# Improving an antibody Fv against a Bacillales tRNA methyltransferase

What stands out on this site is a phenylalanine near the start of the target chain, sitting on a helix where a binder can reach its greasy ring. The target is a tRNA methyltransferase from Bacillales, possibly just one domain of it. The binder is an antibody Fv, a VH paired with a VL.

Target sequence: MKIFENIINHKVSTITTEELLKYAKQFQISINQTQAKQIANYLRGKQVNIFQDSERSKIIKEIAKIAGPDTAREVNKLFMQFTK

Starting design: VH: QVQLVQSGAEVKKPGASVKVSCKASGYTSTPQLYHWVRQAPGQGLEWMGYILYPIDYVEYNQKFKDRVTMTRDTSTSTVYMELSSLRSEDTAVYYCARLYVLRQDLLYWGQGTLVTVSS VL: DVVMTQSPLSLPVTLGQPASISCRSSQSLLDDDGDYSLHWFQQRPGQSPRRLIYKASNRDSGVPDRFSGSGSGTDFTLKISRVEAEDVGVYYCSQMSLKPTTFGGGTKVEIK

Predicted starting complex, target first:
């Protein structure tokens, strides 16, 4: 469903630190404010397509660098629920 | 099998608001479109909008844009539709219908909620 | 708004015989993906609507294969190859290609 993909990809590319913390709390993903800011800055302005496996994997690797492998696994689970 | 349970019938006066709930059985983080559709007595179906659960993205029918609000509560797997400034012509059965975005062949309807607006 | 016109408004049918319902839109329903977001719903007496067909020709899960959808552009058809007693109800077409989503006026299917 391309309209759904466009909504999600746009949300990811425009996500703010506040939104990221809100969704992390909602999905019970451990991210502090410093990590959320770093992740949001990494994502903002990129024309990412999380529905492409290689692009999604690059994002997950960067999240692992910023917030650790456990947090990255939780985010990957969420991304898989949205893409697969 | 999967059931959507809506809140019970309501009687409202003109100018009041109504908030109808739609609760899914079971927990999921898989994206779903919750459509709201109403049916006035003896009439056809009218689309009001949708919310993209579990996030807060909404699309409203412009006819209702100033009176309708759709929200979600992910802790209870529930979505809500609130219609304000009620008029007698808002008397209808209000349905929620859930579509799995990734499995477009799965669509479930709630049982409907009768809202009666009378003086 | 896109107007959806159904024909006929009332369709008395004989058990075991085929039935056909027409739906015409005031504008082409072809979307950017090359799909027609044209759907068919059944509403049995006293029940919630049930989607039968999505994207013009795809049957929903659990829908019997006696139901089929076809069409393109502005002209769409729902067919029931052999009508059964449980098929009594009102059938609606709907378009979701253009905002707002709109429904046809309905076709009442009844056994004669």
């Amino acid at each position: 469903m391309k309209i759904f993909e466009n909504i999600i990809n746009h949300k990811v590319s425009t996500i703010t630190t506040e939104e990221l913390l809100k969704y992390a709390k909602q999905f019970q993903i451990s991210i502090n404010q410093t990590q959320a800011k770093q992740i949001a800055n990494y994502l903002r302005g990129k024309q990412v397509n999380i529905f492409q496996d290689s692009e999604r994997s690059k994002i997950i690797k960067e999240i692992a660098k910023i917030a650790g492998p456990d947090t990255a696994r939780e985010v990957n689970k969420l991304f898989m629920q949205f893409t697969k | 099998q999967v059931q959507l349970v809506q809140s019970g019938a309501e009687v409202k006066k003109p100018g009041a608001s109504v908030k109808v709930s739609c609760k899914a059985s079971g927990y999921t983080s898989t994206p779903q479109l919750y459509h709201w559709v109403r049916q006035a007595p003896g009439q056809g179906l009218e689309w009001m909008g949708y919310i993209l659960y579990p996030i807060d993205y909404v699309e409203y029918n412009q006819k209702f844009k100033d009176r309708v609000t759709m929200t979600r509560d992910t802790s209870t797997s529930t979505v809500y539709m609130e219609l304000s400034s009620l008029r007698s012509e808002d008397t209808a059965v209000y349905y929620c219908a859930r579509l799995y975005v990734l499995r477009q062949d799965l669509l479930y309807w709630g049982q409907g909620t009768l809202v009666t607006v009378s003086s | 708004d896109v107007v959806m016109t159904q024909s006929p408004l009332s369709l008395p049918v004989t058990l075991g015989q085929p039935a056909s319902i027409s739906c015409r839109s005031s504008q082409s329903l072809l979307d950017d993906d090359g799909d027609y977001s044209l759907h068919w719903f059944q509403q049995r007496p006293g029940q919630s609507p049930r989607r039968l067909i999505y994207k013009a020709s795809n049957r929903d899960s659990g829908v019997p294969d006696r139901f089929s959808g076809s069409g393109s552009g502005t002209d769409f058809t729902l067919k029931i190859s052999r009508v059964e007693a449980e098929d009594v109800g009102v059938y609606y077409c709907s378009q979701m290609s253009l905002k707002p989503t709109t429904f046809g006026g309905g076709t009442k299917v009844e056994i004669k």

Numbering runs sequentially along each chain. Residues marked VH or VL are the binder's; all others are the target's.

That phenylalanine is Phe4. In the starting design, VH Pro31, VH Leu52 and VH Val101 all pack against it. Nearby, Met1, Ile7, Phe27 and Phe82 add more nonpolar surface, while Lys22 offers a positive charge that VH Asp56 pairs with. VL contributes little beyond VL Asp33 against Lys2.

The structures and the binding changes described here are a model's predictions, not laboratory observations. Each trial mutates the incumbent, meaning the best design so far, and is compared with it.

## Trial 1: VH Tyr34Phe and VH Val101Pro

VH Tyr34, in CDR-H1, has no steady contact with the target. VH Val101, in CDR-H3, packs against Met1 and Phe4. What happens when the first loses its hydroxyl and the second becomes proline?

The double mutant scores above the starting design, so both mutations carry forward. VH Pro101 keeps the same two contacts, and VH Phe34 still has none. The backbone of VH Asp56 now hydrogen-bonds to Lys11 and Tyr23, though VH Arg72 loses its bond to Gln26. These contacts don't clearly explain the gain, and the two mutations can't be separated.

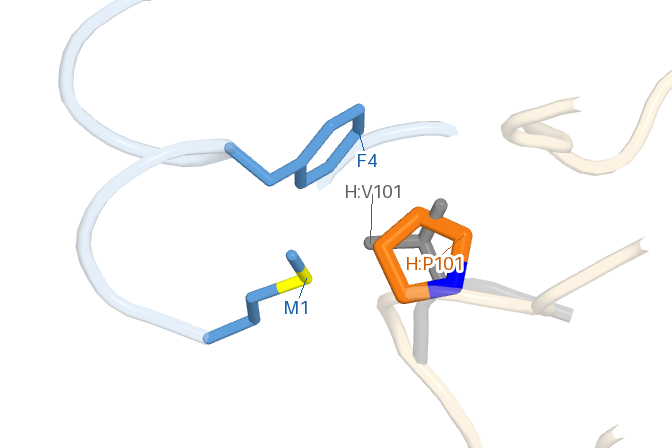
VH Val101Pro, with the old side chain in gray, the new one in orange, and target residues Met1 and Phe4 in blue. In every panel, a dashed line is a polar contact in that particular model; the discussion ignores those that don't recur across predictions.

## Trial 2: VH Gln104Val and VL Ser97Leu

VH Gln104, in CDR-H3, packs on Met1. VL Ser97, in CDR-L3, only grazes Ile3. Both mutations bring in nonpolar side chains.

Predicted affinity is essentially unchanged, and the incumbent stays. VH Val104 makes only slight contact with Met1, and VL Leu97 reaches Ile3 no better than serine did. Valine is smaller than glutamine, which probably accounts for the thinner contact with Met1.

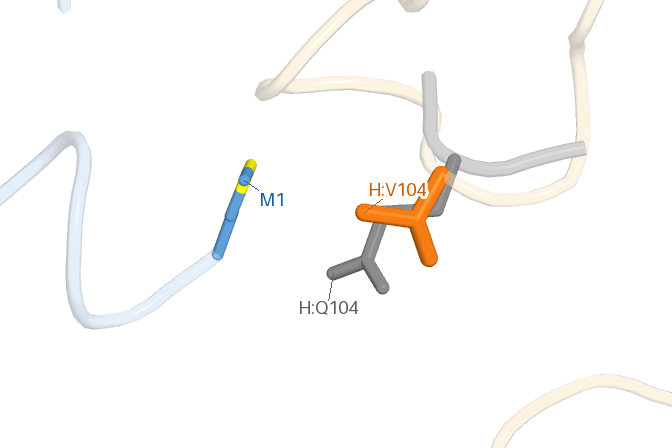
VH Gln104Val beside target residue Met1.

## Trial 3: VH Pro31Glu and VH Leu102Trp

Both positions face nonpolar surface. VH Pro31, in CDR-H1, packs on Phe4 and Phe82; VH Leu102, in CDR-H3, covers Phe4, Phe82 and Thr83. One mutation introduces a negative charge, the other a much larger aromatic ring.

This pair scores far below the incumbent and is dropped. The model can't place the variant reliably, so there are no new contacts to read. A charge facing two phenylalanines is a plausible part of the problem, but the tryptophan could matter just as much.

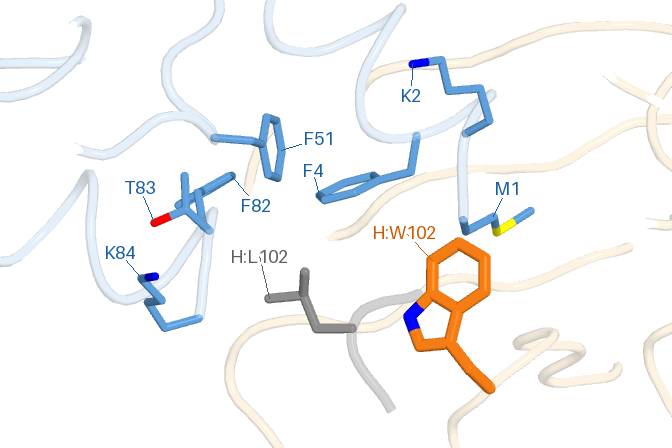
VH Leu102Trp laid onto the earlier design's pose, with target residues Met1, Lys2, Phe4, Phe51, Phe82, Thr83 and Lys84.

## Trial 4: VH Asp56Ala and VH Leu102Glu

VH Asp56, in CDR-H2, forms a salt bridge with Lys22, and its backbone bonds to Lys11 and Tyr23. Alanine removes the charge. At VH Leu102, glutamate adds one among Phe4, Phe82 and Thr83.

The variant is predicted to bind far more weakly, and the incumbent stands. Again there is no trustworthy pose. The likely reading is that one mutation takes away Lys22's partner while the other puts a charge against nonpolar surface, but their shares are unknown.

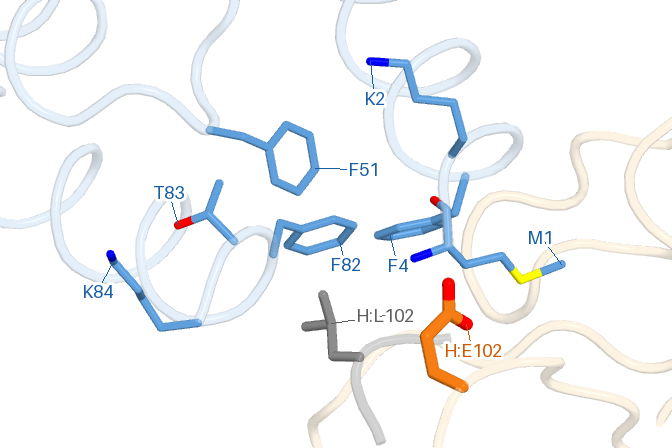
VH Leu102Glu laid onto the earlier design's pose, with target residues Met1, Lys2, Phe4, Phe51, Phe82, Thr83 and Lys84.

## Trial 5: VH Ser29Tyr and VL Ser97Glu

VH Ser29, in CDR-H1, hydrogen-bonds to Gln81, and VL Ser97 still only grazes Ile3. The first mutation adds a large ring that keeps a hydroxyl; the second adds a negative charge.

There is no real change in the score, so neither mutation is kept. VH Tyr29 gives up Gln81 but bonds to the backbone of Gln26 and packs on Phe27. VL Glu97 makes only light contact with Met1 and Ile3. Elsewhere, VH Ile55 loses Phe27. It looks like an even trade.

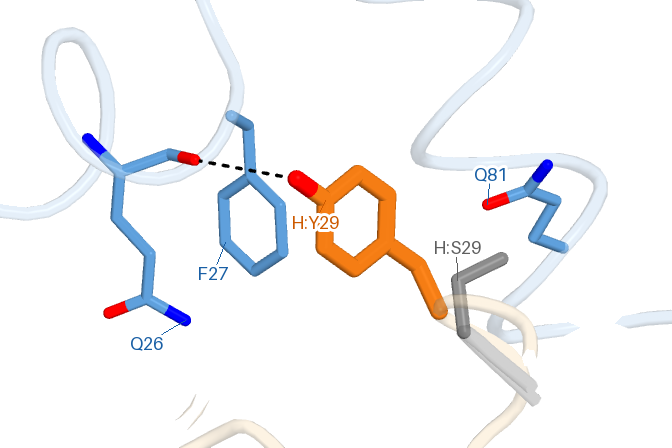
VH Ser29Tyr with target residues Gln26, Phe27 and Gln81.

## Trial 6: VH Asp105Glu and VL Asp32Glu

Both mutations keep the negative charge and lengthen the side chain. VH Asp105, in CDR-H3, has no steady target contact, and VL Asp32, in CDR-L1, makes only slight contact with Lys2.

Predicted affinity is higher, and both mutations join the incumbent. VL Glu32 now packs on Lys2 and forms a salt bridge with it, while VH Glu105 still has no steady contact. The longer acid probably reaches the lysine better, though this pair alone can't show that the new bridge causes the gain.

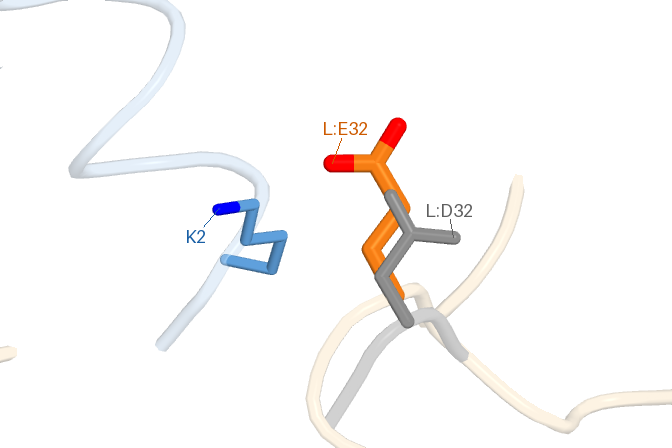
VL Asp32Glu with target residue Lys2.

## Trial 7: VH Tyr57Trp and VL Leu98Pro

VH Tyr57, in CDR-H2, packs on Ile7. VL Leu98, in CDR-L3, lightly touches Ile3. The mutations are to a bulkier aromatic and to a rigid proline.

The result falls far below the incumbent, which is retained. Oddly, VH Trp57 gains contacts, with Ile8, Lys11 and Tyr23, including a hydrogen bond to Tyr23. VL Pro98 has no steady contact, and VH Leu33 and VH Gln104 both lose Met1. The contacts alone don't explain so large a drop.

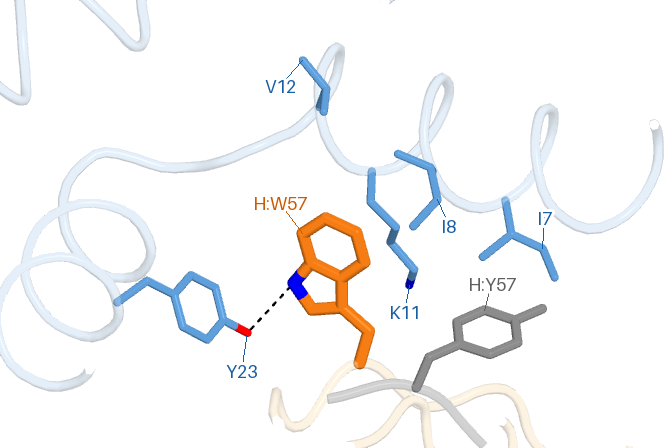
VH Tyr57Trp with target residues Ile7, Ile8, Lys11, Val12 and Tyr23.

## Trial 8: VH Ser29Phe

This single mutation returns to VH Ser29 and its hydrogen bond to Gln81, this time with an aromatic ring that has no hydroxyl.

The variant is predicted to bind more weakly, so serine stays. VH Phe29 only skims Gln81. Phenylalanine's side chain can't hydrogen-bond as serine's or tyrosine's can, which likely explains the loss and fits the neutral result with tyrosine.

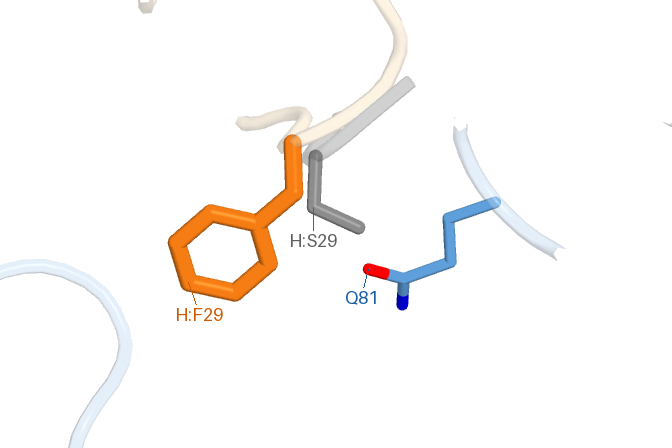
VH Ser29Phe with target residue Gln81.

## Trial 9: VH Gln32Ser

VH Gln32, in CDR-H1, has no steady target contact. Serine is smaller but still polar.

The mutant scores above the incumbent and replaces it. VH Ser32 doesn't touch the target either. Around it, VH Pro31 gains Gln81, VH Leu52 gains Ile7 and the backbone of VH Ser29 bonds to Gln81, while VH Gln104 loses Met1 and VL Glu32 no longer packs on Lys2. Any benefit must be indirect, and the contacts don't show how it arises.

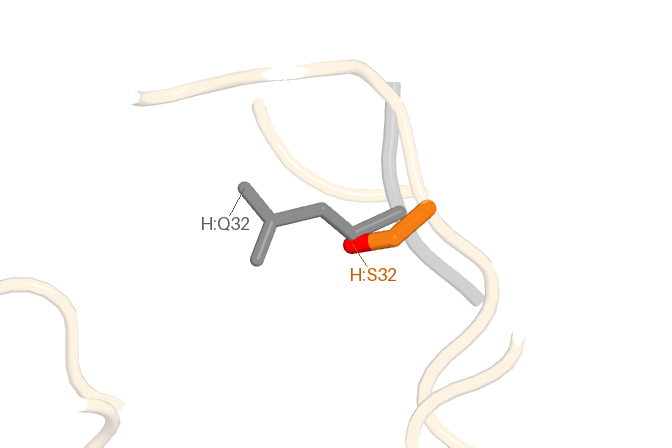
VH Gln32Ser, with no target residue close enough to be drawn.

## Trial 10: VL Glu32Asp and VL Met96Phe

VL Glu32 now makes only slight contact with Lys2 and Asn6, and VL Met96, in CDR-L3, does the same with Ile3. One mutation restores the shorter acid; the other adds an aromatic ring.

Predicted affinity holds steady, and the incumbent is unchanged. VL Asp32 has no steady contact, and VL Phe96 still only brushes Ile3. Neither side chain had much contact to lose, which probably explains the flat result.

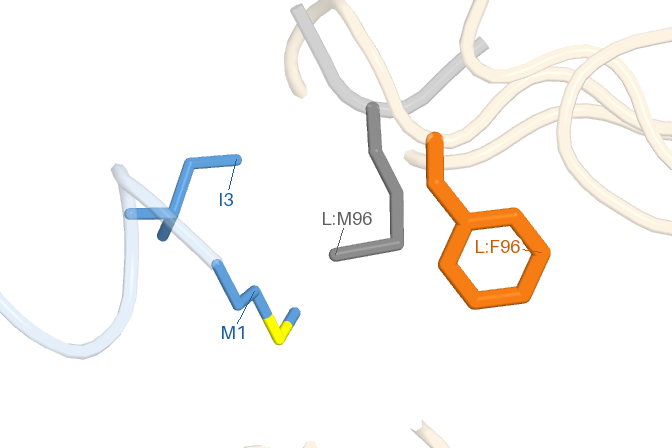
VL Met96Phe with target residues Met1 and Ile3.

## Trial 11: VH Tyr50Gln and VH Glu105Asn

VH Tyr50, in CDR-H2, packs on Ile7, and VH Glu105 now packs on Met1. Both mutations give uncharged polar side chains.

This double mutant is predicted to bind more weakly and is set aside. VH Gln50 has only slight contact with Ile7, VH Asn105 loses Met1, and VH Leu52 loses Ile7. Swapping an aromatic for a polar amide beside isoleucine is a likely contributor, but the two mutations remain tangled.

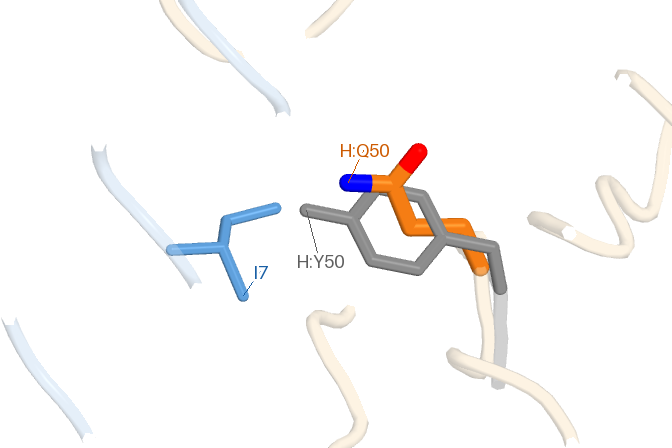
VH Tyr50Gln with target residue Ile7.

## Trial 12: VH Asp56Glu and VH Leu102Asp

VH Asp56 holds its salt bridge with Lys22 and a hydrogen bond to Tyr23; glutamate keeps the charge on a longer chain. VH Leu102 still packs on Phe4, Phe82 and Thr83, where aspartate is short and charged.

The score lands far below the incumbent, which survives. No dependable pose emerges. A charge at VH 102 is the likelier culprit, given its nonpolar neighbors, but the longer acid at VH 56 isn't cleared.

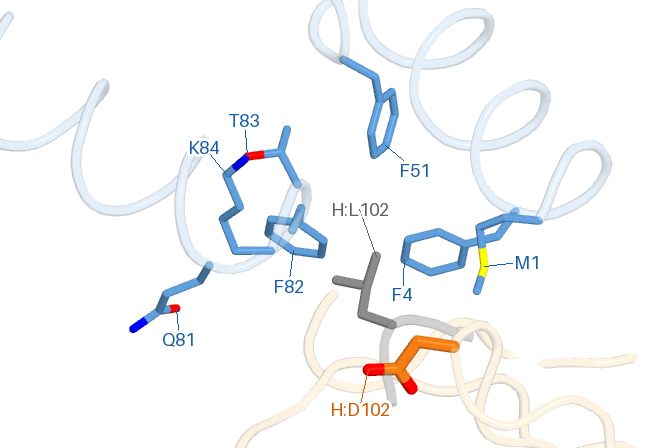
VH Leu102Asp with target residues Met1, Phe4, Phe51, Gln81, Phe82, Thr83 and Lys84.

## Trial 13: VH Leu33Phe and VL Leu98Asp

VH Leu33, in CDR-H1, packs on Met1, while VL Leu98 has no steady contact. The first mutation enlarges a nonpolar side chain; the second swaps one for a charge.

Predicted affinity is higher, and both mutations are carried forward. VH Phe33 packs on Met1, Phe4 and Ile7, while VL Asp98 touches nothing steadily. VH Tyr50 loses Ile7 and VH Ile55 loses Phe27. The larger aromatic surface probably helps, though VL Asp98 can't be ruled out as a contributor.

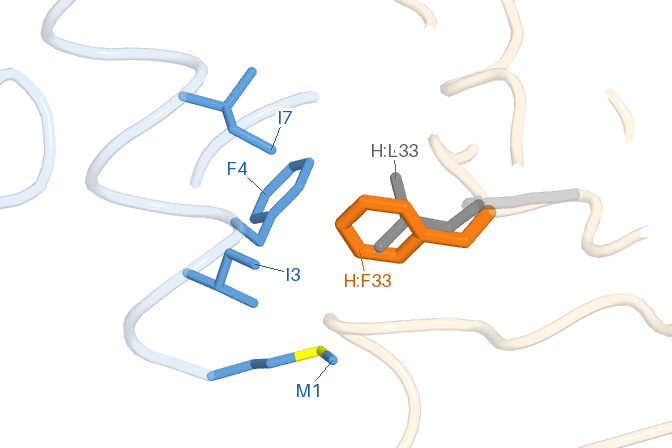
VH Leu33Phe with target residues Met1, Ile3, Phe4 and Ile7.

## Trial 14: VH Pro31Met and VH Pro54Met

VH Pro31 packs on Phe4 and Phe82. VH Pro54, in CDR-H2, packs on Phe27 and Phe82, and its backbone bonds to Gln26. Both prolines become longer, flexible and still nonpolar.

The pair scores far below the incumbent and is rejected. VH Met31 keeps both contacts, and VH Met54 loses only Phe82. More strikingly, VH Asp56 loses both its salt bridge with Lys22 and its bond to Tyr23. That lost charge pairing is a reasonable explanation, but which methionine is responsible stays open.

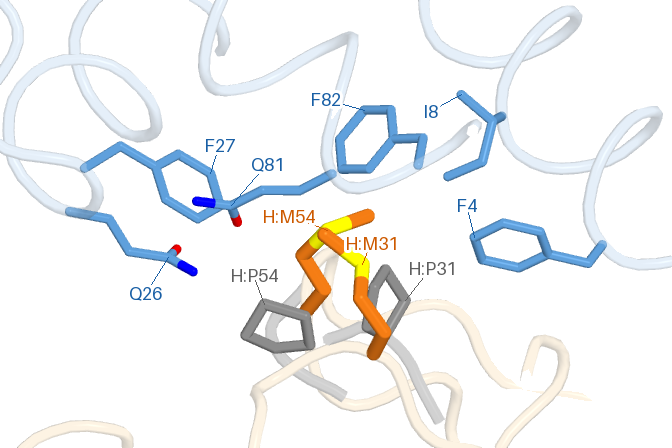
VH Pro54Met and VH Pro31Met with target residues Phe4, Ile8, Gln26, Phe27, Gln81 and Phe82.

## Trial 15: VH Tyr57Leu

VH Tyr57 packs on Ile7. Leucine drops the ring but remains nonpolar.

It scores level with the incumbent, so tyrosine stays. VH Leu57 still packs on Ile7 and adds Lys11. VH Leu52 loses Ile7, while VH Ile55 regains Phe27. A nonpolar side chain seems enough to cover Ile7 here.

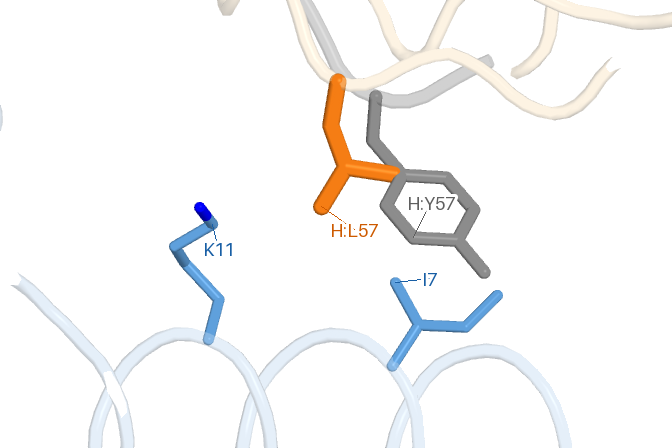
VH Tyr57Leu with target residues Ile7 and Lys11.

## Trial 16: VH Leu52Ala and VH Pro54Thr

VH Leu52, in CDR-H2, packs on Phe4 and Ile7. VH Pro54 covers Phe27 and Phe82, with its backbone bonded to Gln26. Alanine trims the first, and threonine makes the second more polar.

The variant is predicted to bind far more weakly, leaving the incumbent in place. The pose is too uncertain to read. Less nonpolar surface facing the phenylalanines is the probable theme, with the two contributions unresolved.

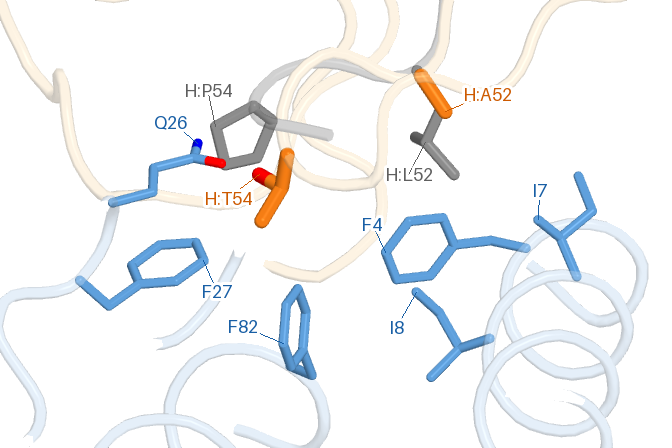
VH Pro54Thr and VH Leu52Ala with target residues Phe4, Ile7, Ile8, Gln26, Phe27 and Phe82.

## The final design

The best design is the one from trial 13. It carries VH Gln32Ser, Leu33Phe, Tyr34Phe, Val101Pro and Asp105Glu, plus VL Asp32Glu and Leu98Asp, and it scores far above the start.

Final design: VH: QVQLVQSGAEVKKPGASVKVSCKASGYTSTPSFFHWVRQAPGQGLEWMGYILYPIDYVEYNQKFKDRVTMTRDTSTSTVYMELSSLRSEDTAVYYCARLYPLRQELLYWGQGTLVTVSS VL: DVVMTQSPLSLPVTLGQPASISCRSSQSLLDEDGDYSLHWFQQRPGQSPRRLIYKASNRDSGVPDRFSGSGSGTDFTLKISRVEAEDVGVYYCSQMSDKPTTFGGGTKVEIK

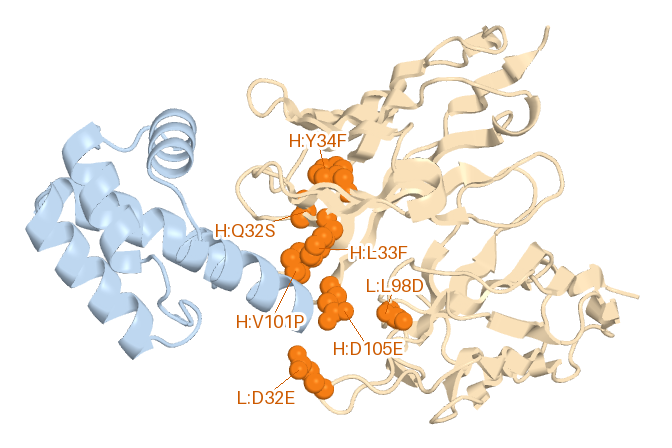
The whole final complex, with the target in pale blue, the binder in pale orange, and the side chains that differ from the start as orange spheres.

## What this target wants from a binder

The predictions favor a VH-led interface with a nonpolar core around Phe4. VH 33, 52, 101 and 102 supply it, reaching Met1, Ile7 and Phe82 as well. Phenylalanine looks good at VH 33 and proline at VH 101, though each arrived with a partner. Leucine is the safe choice at VH 102: tryptophan, glutamate and aspartate all came with large predicted losses, always alongside a second mutation.

Keep the prolines at VH 31 and 54 and the leucine at VH 52, since every variant there fared far worse, again only in pairs. Keep aspartate at VH 56 facing Lys22; neither alanine nor glutamate has a favorable result, but both were tested with a charge at VH 102.

VH 57 accepts tyrosine or leucine against Ile7, while tryptophan is suspect. VH 29 does well with a side chain that can hydrogen-bond, and phenylalanine alone costs affinity in the model. VH 104 and VL 96 and 97 look tolerant, and an acid of either length seems to serve at VL 32. Finally, don't judge by contact counts alone: VH Gln32Ser scores better without touching the target, and the tryptophan at VH 57 gains contacts in a variant that scores far worse.